# Reading an Interface Edit by Edit: A Minibinder on an HMA Domain

## The surface under the binder

The binder covers a cysteine-bearing loop and the helix that follows it, along with an acidic stretch of a later helix and the loop beyond. The target is an HMA domain-containing protein from Micrococcales, and domains of this family typically bind metal ions through paired cysteines. All structures and binding effects described here were computed, not measured, so each one is a prediction.

Target: MSKTEIAITGMTCGHCEMSVTNEIATLEGVESVKVDHASGTAVVTSTGVTDEQFTEAVEEAGYQAVSFAKIDA

Starting binder, 90 residues: SLSAAEQRAIKRIRATQRMIRIIRRFEEQERRGELEQFPPGDIEADRQRLLRMAEANVREAEREYRRSLGKYPELYRDAQELKAAIAELQ

Here is the predicted structure of the unmutated complex.
Amino acid sequence: MSKTEIAITGMTCGHCEMSVTNEIATLEGVESVKVDHASGTAVVTSTGVTDEQFTEAVEEAGYQAVSFAKIDA
Amino acid sequence: SLSAAEQRAIKRIRATQRMIRIIRRFEEQERRGELEQFPPGDIEADRQRLLRMAEANVREAEREYRRSLGKYPELYRDAQELKAAIAELQ
Repeated sequence: MSKTEIAITGMTCGHCEMSVTNEIATLEGVESVKVDHASGTAVVTSTGVTDEQFTEAVEEAGYQAVSFAKIDA
Repeated sequence: SLSAAEQRAIKRIRATQRMIRIIRRFEEQERRGELEQFPPGDIEADRQRLLRMAEANVREAEREYRRSLGKYPELYRDAQELKAAIAELQ
């Protein structure tokens, strides 16, 4: 289990949060996703998901992943 | 082996294809009533953002083809197909 904070640019509204949540939740190994467009972040709990897979999911939602940070539990 | 210029052009084409897919997904979600909880102005602003980015990518692909004196005709053809798809979405 890993917690990753993803910094995302381009999100401006609640629809953006739904789109990012849906794409990230489709990735195999994702347990939970919380997206906040005001702070431009997504916090994802997962097992075995790479930063590249997160990048591709965020881009498929229509936004850009710009950095990744591991969060201590 | 692909040059750096070829790699950038391919990524641009793929990004544009993705933007078109997302816009079409918005249309399907709207038909299903899945977007009614959001202000319609927010949905339209996001749609227009993606359209502007897609148009800019096609314009850059056209500039690169001219700059390369026609070196990558398949990438140019791909860009022209995407240009037509963008026009259908407007």

In the starting model, the binder's first helix set R18, R21 and R25 against the target's acidic E59 and E60, with R25 also reaching E23. F26, F38 and I43 of the binder packed against the target's H15, and F38 also touched G14 and M18. On the second helix, D42 packed on C13, D46 hydrogen-bonded to Y63, and R49 packed on Y63 and bonded to the backbone of G62.

## The acidic helix and the cysteine loop

The first variant combined R18L, Q37K and R49K. Together they were predicted to weaken binding to the target greatly. R18 had packed on the target's E59 and E60 and formed salt bridges with both; Q37 had made only slight contact with M18, and R49 had held G62 and Y63. The variant had no reliable modelled placement, so its new contacts cannot be read. Leucine carries no charge to offer the two glutamates, which probably hurt, though the edits were not separated.

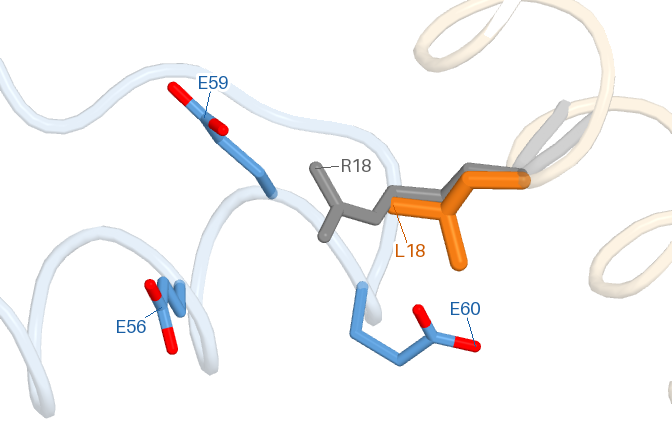
Close-up of R18L laid onto the earlier design's pose, with the old side chain gray, the new one orange and the target's E56, E59 and E60 blue. In every panel, a dashed line is a polar contact in that particular model; the text follows the consensus of the predictions, so the two can differ.

The next variant carried one edit, D46E, on the second helix. It showed much improved predicted binding to the target, and the edit was carried forward. D46 had bonded only to Y63. E46 instead packed on C13, H15 and C16 and hydrogen-bonded to H15 and the backbone of C16, while the binder's Q29 gained a bond to H15. Glutamate keeps the acid but is longer, which may be why it reached more of the cysteine loop.

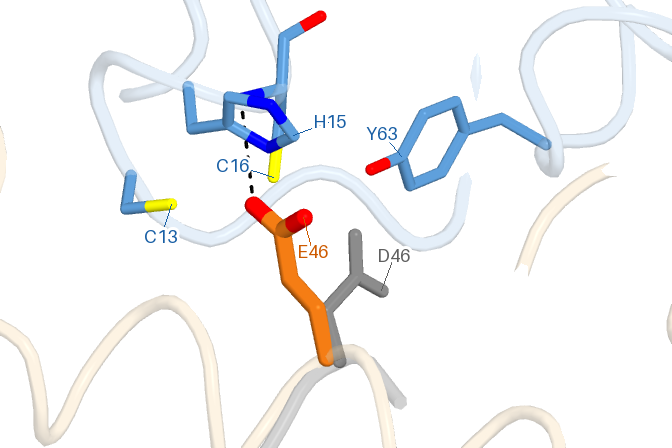
Close-up of D46E beside the target's C13, H15, C16 and Y63.

## Around H15

Q29E, on the first helix, was then tried alone. With this edit in the binder, binding to the target was expected to weaken. E29 kept the hydrogen bond to H15 and added packing on M18, but elsewhere R18 lost its salt bridge with E59, I22 its packing on E60, and R49 its packing on Y63. Those losses may have outweighed the small local gain.

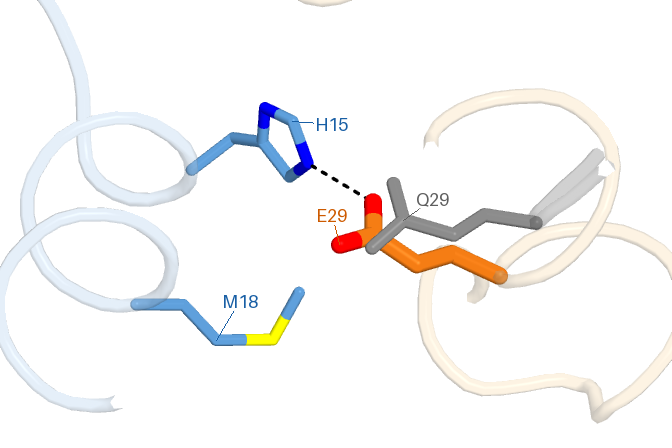
Close-up of Q29E beside the target's H15 and M18.

The next variant joined R21M, F38A and E46V. The set was predicted to weaken binding to the target greatly. R21 had formed a salt bridge with E60, F38 had packed on G14, H15 and M18, and E46 had held the cysteine loop. No dependable pose emerged. All three edits removed either charge or aromatic bulk from a contacting position, a likely but unseparated cause.

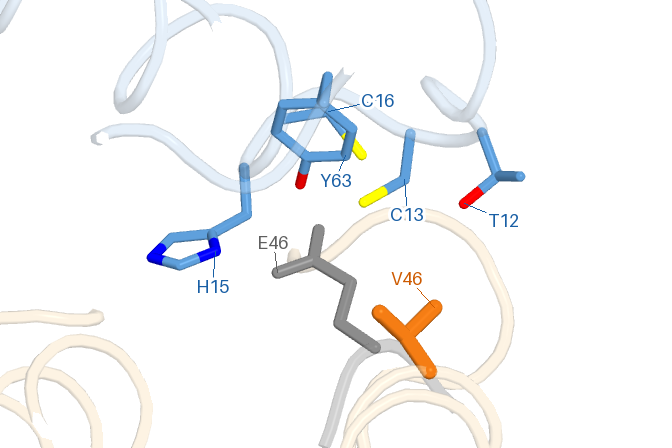
Close-up of E46V laid onto the earlier design's pose, beside the target's T12, C13, H15, C16 and Y63.

Q29E returned with S68N and Y76E. This variant showed roughly unchanged predicted binding to the target, and it was not carried forward. E29 again bonded to H15 and packed on M18, and R49 again lost its packing on Y63. Positions 68 and 76 had no steady target contact before or after, so the contacts do not explain why this set fared better than Q29E alone.

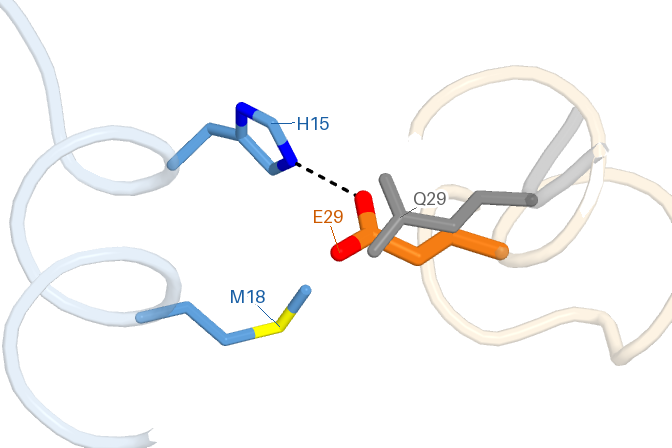
Close-up of Q29E, from the set with S68N and Y76E, beside the target's H15 and M18.

Q29E appeared once more, now with R49H, A56R and S68N. With these four edits in the binder, binding to the target was expected to improve, and all four were carried forward. E29 kept the bond to H15, and I22 gained packing on G62. Yet H49 lost R49's contacts with G62 and Y63, R25 lost its salt bridge with E60, and E46 lost its hold on C13 and the backbone of C16. Positions 56 and 68 touched nothing steadily, so the contacts leave the gain unexplained.

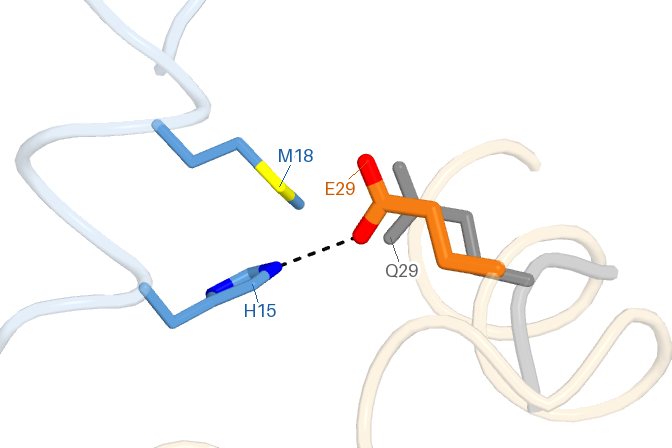
Close-up of Q29E, from the set with R49H, A56R and S68N, beside the target's H15 and M18.

## The third helix and the arginine row

Y76E was next tested alone, on the third helix. It was predicted to weaken binding to the target greatly. Y76 had no steady target contact, and the variant gave no trustworthy pose, so the interface does not explain the loss. An effect on the binder's own fold is possible.

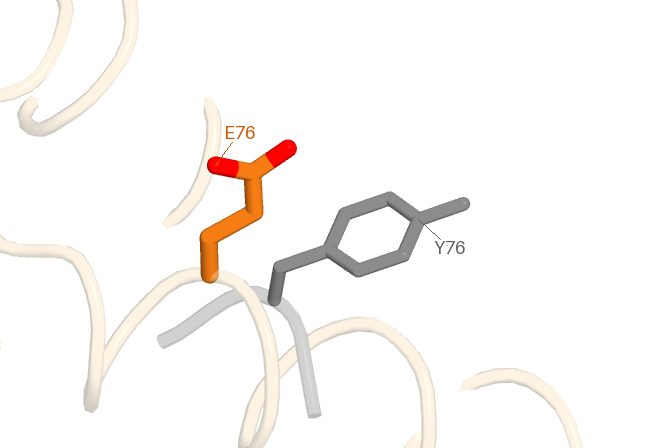
Close-up of Y76E laid onto the earlier design's pose, where no target residue is close enough to be drawn.

A variant with R21Q, I22V and E46D followed. It showed much reduced predicted binding to the target. R21 had paired with E60, I22 had packed on G62, and E46 had packed on H15 and bonded to H15 and Y63. No clear pose was found for the replacements. Glutamine lacks arginine's charge, while valine and aspartate are shorter than the residues they replaced, so each edit plausibly offered less.

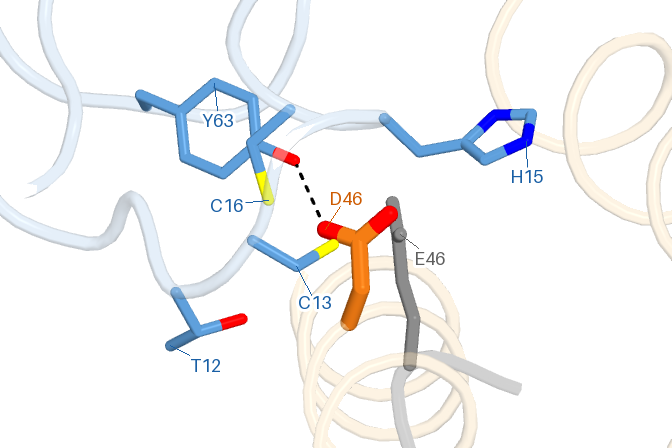
Close-up of E46D beside the target's T12, C13, H15, C16 and Y63.

The next set was I22D, E29A, F38Y and D42L. With it in the binder, binding to the target was expected to weaken greatly. I22 had packed on G62, E29 had bonded to H15, F38 had packed on G14, H15 and M18, and D42 had packed on C13. The new side chains could not be placed confidently. I22D brought a negative charge close to the target's acidic helix, where repulsion is likely, but the blame cannot be assigned to one edit.

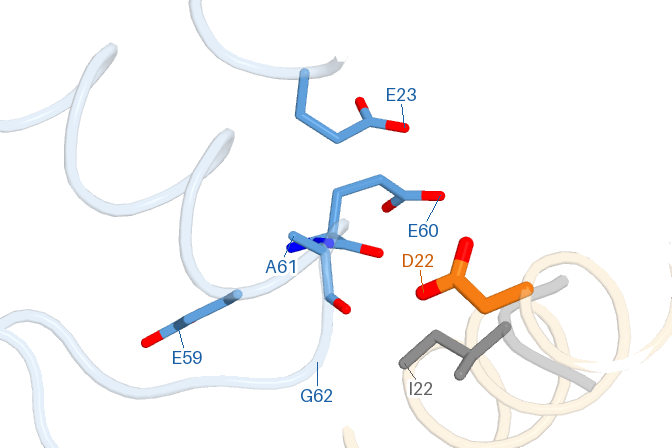
Close-up of I22D laid onto the earlier design's pose, beside the target's E23, E59, E60, A61 and G62.

R18K changed only the arginine facing E59 and E60. It was predicted to weaken binding to the target greatly. R18 had packed on both glutamates and formed salt bridges with them; K18 had no reliable pose. Since lysine keeps the positive charge, charge alone was apparently not enough here, and arginine's larger, flatter head group may matter.

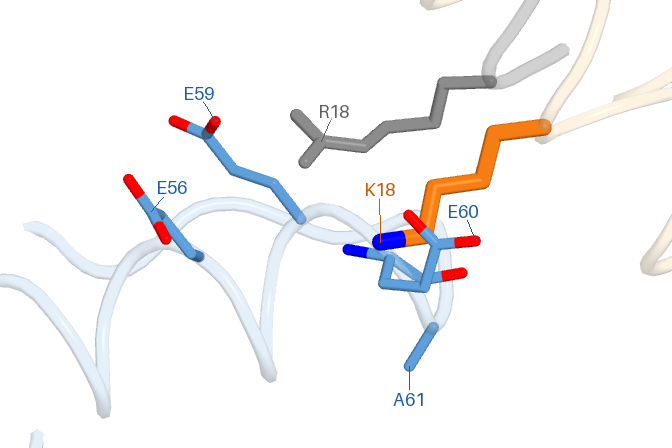
Close-up of R18K laid onto the earlier design's pose, beside the target's E56, E59, E60 and A61.

## The loop at G62 and Y63

The next variant combined E27R, H49R and V58R. It showed improved predicted binding to the target, and all three edits were carried forward. H49 had no steady contact, whereas R49 packed on Y63 and hydrogen-bonded to it and to the backbone of G62. R25 also regained its salt bridge with E60. Positions 27 and 58 touched nothing steadily. The restored contacts probably helped, though H49R was not tested alone.

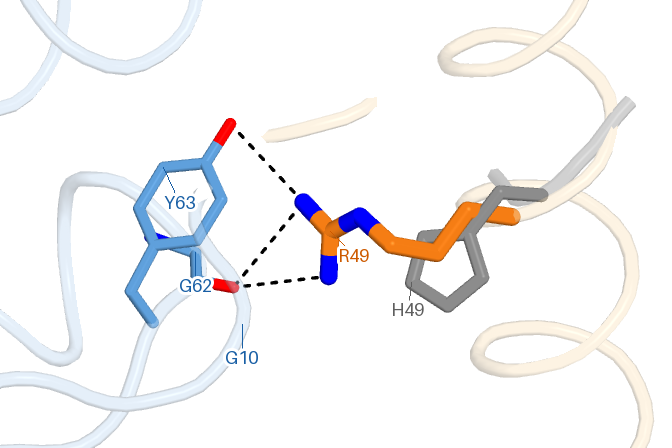
Close-up of H49R beside the target's G10, G62 and Y63.

R18Y, R21N and I22T came together next. With these edits in the binder, binding to the target was expected to weaken greatly. R18 had paired with E59 and E60, R21 with E60, and I22 had packed on E60 and G62. The variant lacked a dependable pose. Two positive charges facing the acidic helix were gone, the likeliest reason.

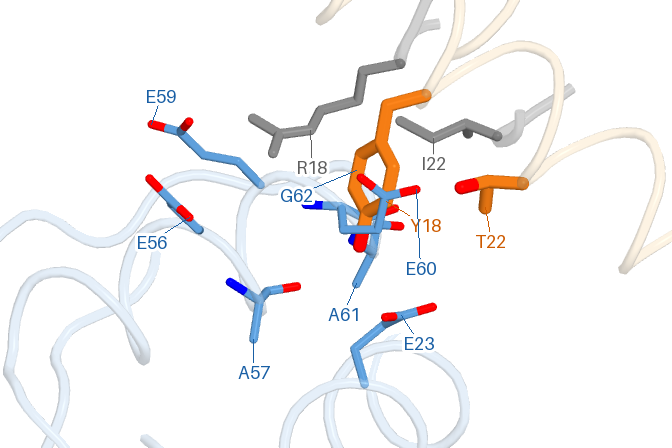
Close-up of R18Y and I22T laid onto the earlier design's pose, beside the target's E23, E56, A57, E59, E60, A61 and G62.

The following variant held F38Y, I43T and E46H. The trio was predicted to weaken binding to the target greatly. F38 had packed on G14, H15 and M18, I43 on H15, and E46 had bonded to Y63. Again, no pose could be trusted. Threonine is smaller and more polar than isoleucine, so packing on H15 may have suffered, but the edits cannot be told apart.

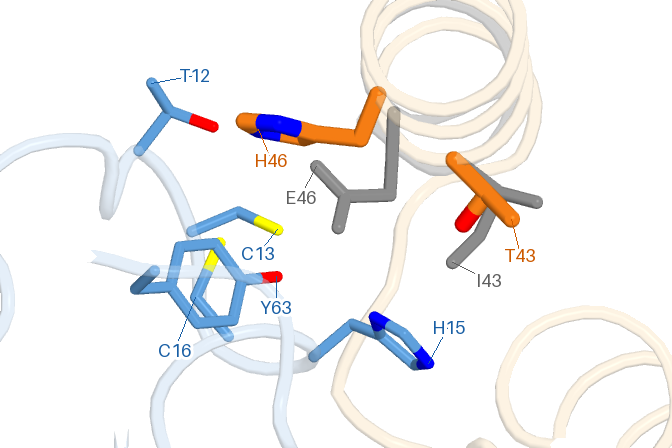
Close-up of E46H and I43T laid onto the earlier design's pose, beside the target's T12, C13, H15, C16 and Y63.

Q17R, F38P, R49K and R66K were then combined. This variant showed much reduced predicted binding to the target, and the binder settled in a different pose. P38 lost F38's contacts with G14, H15 and M18, and K49 only grazed A61, G62 and Y63. Positions 17 and 66 had no steady contact before or after. Losing the aromatic ring at 38 may have loosened that side.

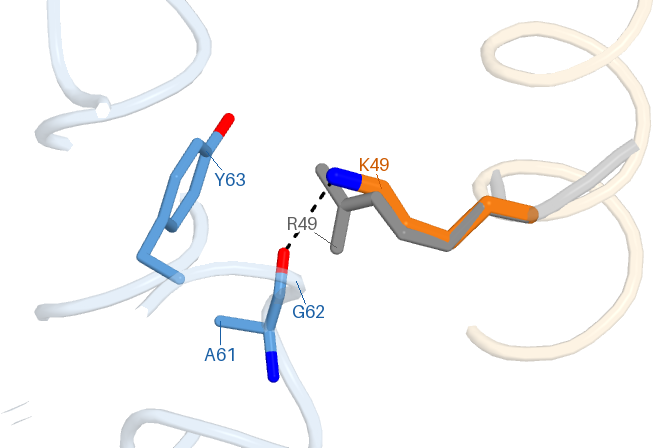
Close-up of R49K, with the old binder laid onto the new pose, beside the target's A61, G62 and Y63.

## Across both helices

The next set was R21D, F26V, F38Y and R49V. With it in the binder, binding to the target was expected to weaken greatly. R21 had paired with E60, F26 had packed on H15, F38 on G14, H15 and M18, and R49 had held G62 and Y63. No convincing pose was found. R21D set a negative charge towards a negative glutamate, a probable contributor among four edits.

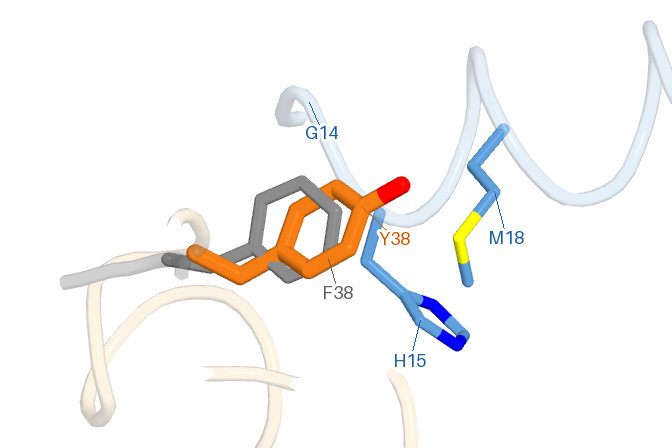
Close-up of F38Y laid onto the earlier design's pose, beside the target's G14, H15 and M18.

R18Y, R21Y and E29I followed. They were predicted to weaken binding to the target greatly, again with a changed pose. Y18 packed on the target's M18 and N22, and Y21 on M18, in place of the salt bridges to E59 and E60. I29 only brushed H15, where E29 had bonded. Tyrosine found packing but could not replace arginine's charge, which probably mattered.

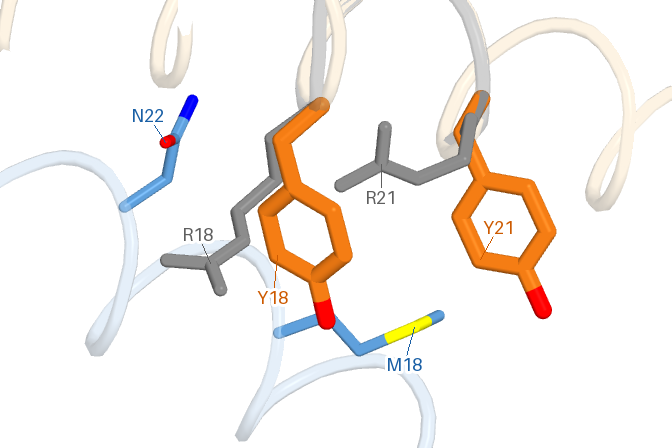
Close-up of R18Y and R21Y, with the old binder laid onto the new pose, beside the target's M18 and N22.

Another variant joined F26L, L35Q and E46K. It showed much reduced predicted binding to the target. F26 and L35 had packed on H15, and E46 had bonded to Y63. The replacements had no reliable placement. E46K reversed the charge at a position where acid had served, while the other two edits altered the packing on H15; any of them may be responsible.

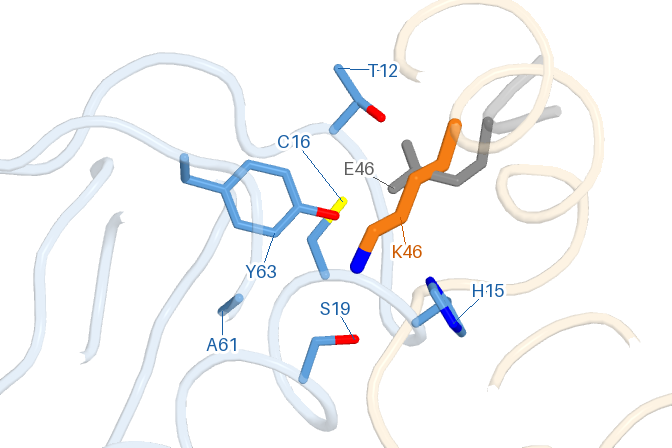
Close-up of E46K laid onto the earlier design's pose, beside the target's T12, H15, C16, S19, A61 and Y63.

The overall best was therefore the design that gained E27R, H49R and V58R. It differs from the start by E27R, Q29E, D46E, A56R, V58R and S68N, with R49 back in place, and its predicted binding is far stronger than the starting design's.

Best design: SLSAAEQRAIKRIRATQRMIRIIRRFREEERRGELEQFPPGDIEAERQRLLRMAERNRREAEREYRRNLGKYPELYRDAQELKAAIAELQ

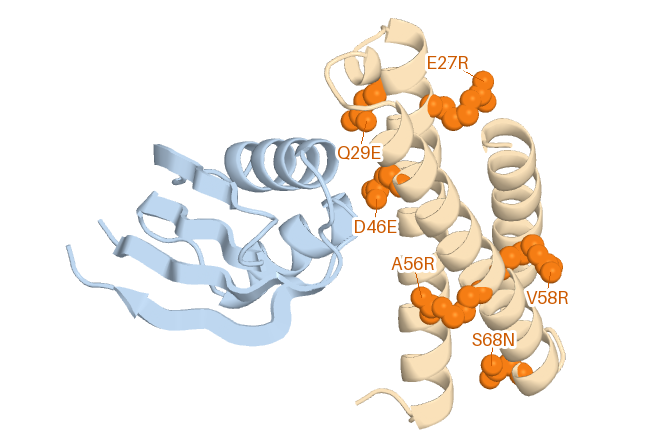
The whole final complex, with the target pale blue, the binder pale orange, and the side chains that differ from the start shown as orange spheres.

## What this target wants from a binder

The predictions favor positive charge against the target's E59 and E60. R18 has the clearest support, since even lysine alone was predicted to be much worse. Every replacement of R21 also fared badly, though always in company. R25, never edited, pairs with E23 and E60.

Around H15, the predictions favor a greasy, partly aromatic surface from F26, L35, F38 and I43. Tyrosine, alanine and proline at 38 all appeared in much weaker sets, but none was tested alone. I22 likewise seems best left as isoleucine beside E60 and G62.

At position 46, glutamate is favored: D46E was a large gain by itself, and sets containing aspartate, valine, histidine or lysine there all fell. Q29E is less certain, predicted to be worse alone yet present in improved sets. At 49, arginine best engages G62 and Y63, although histidine was tolerated in one improved set.

The predictions advise against negative charge facing the acidic helix and against small or polar substitutes in the H15 packing. They also advise care away from the interface, since Y76E was costly without any steady contact to lose.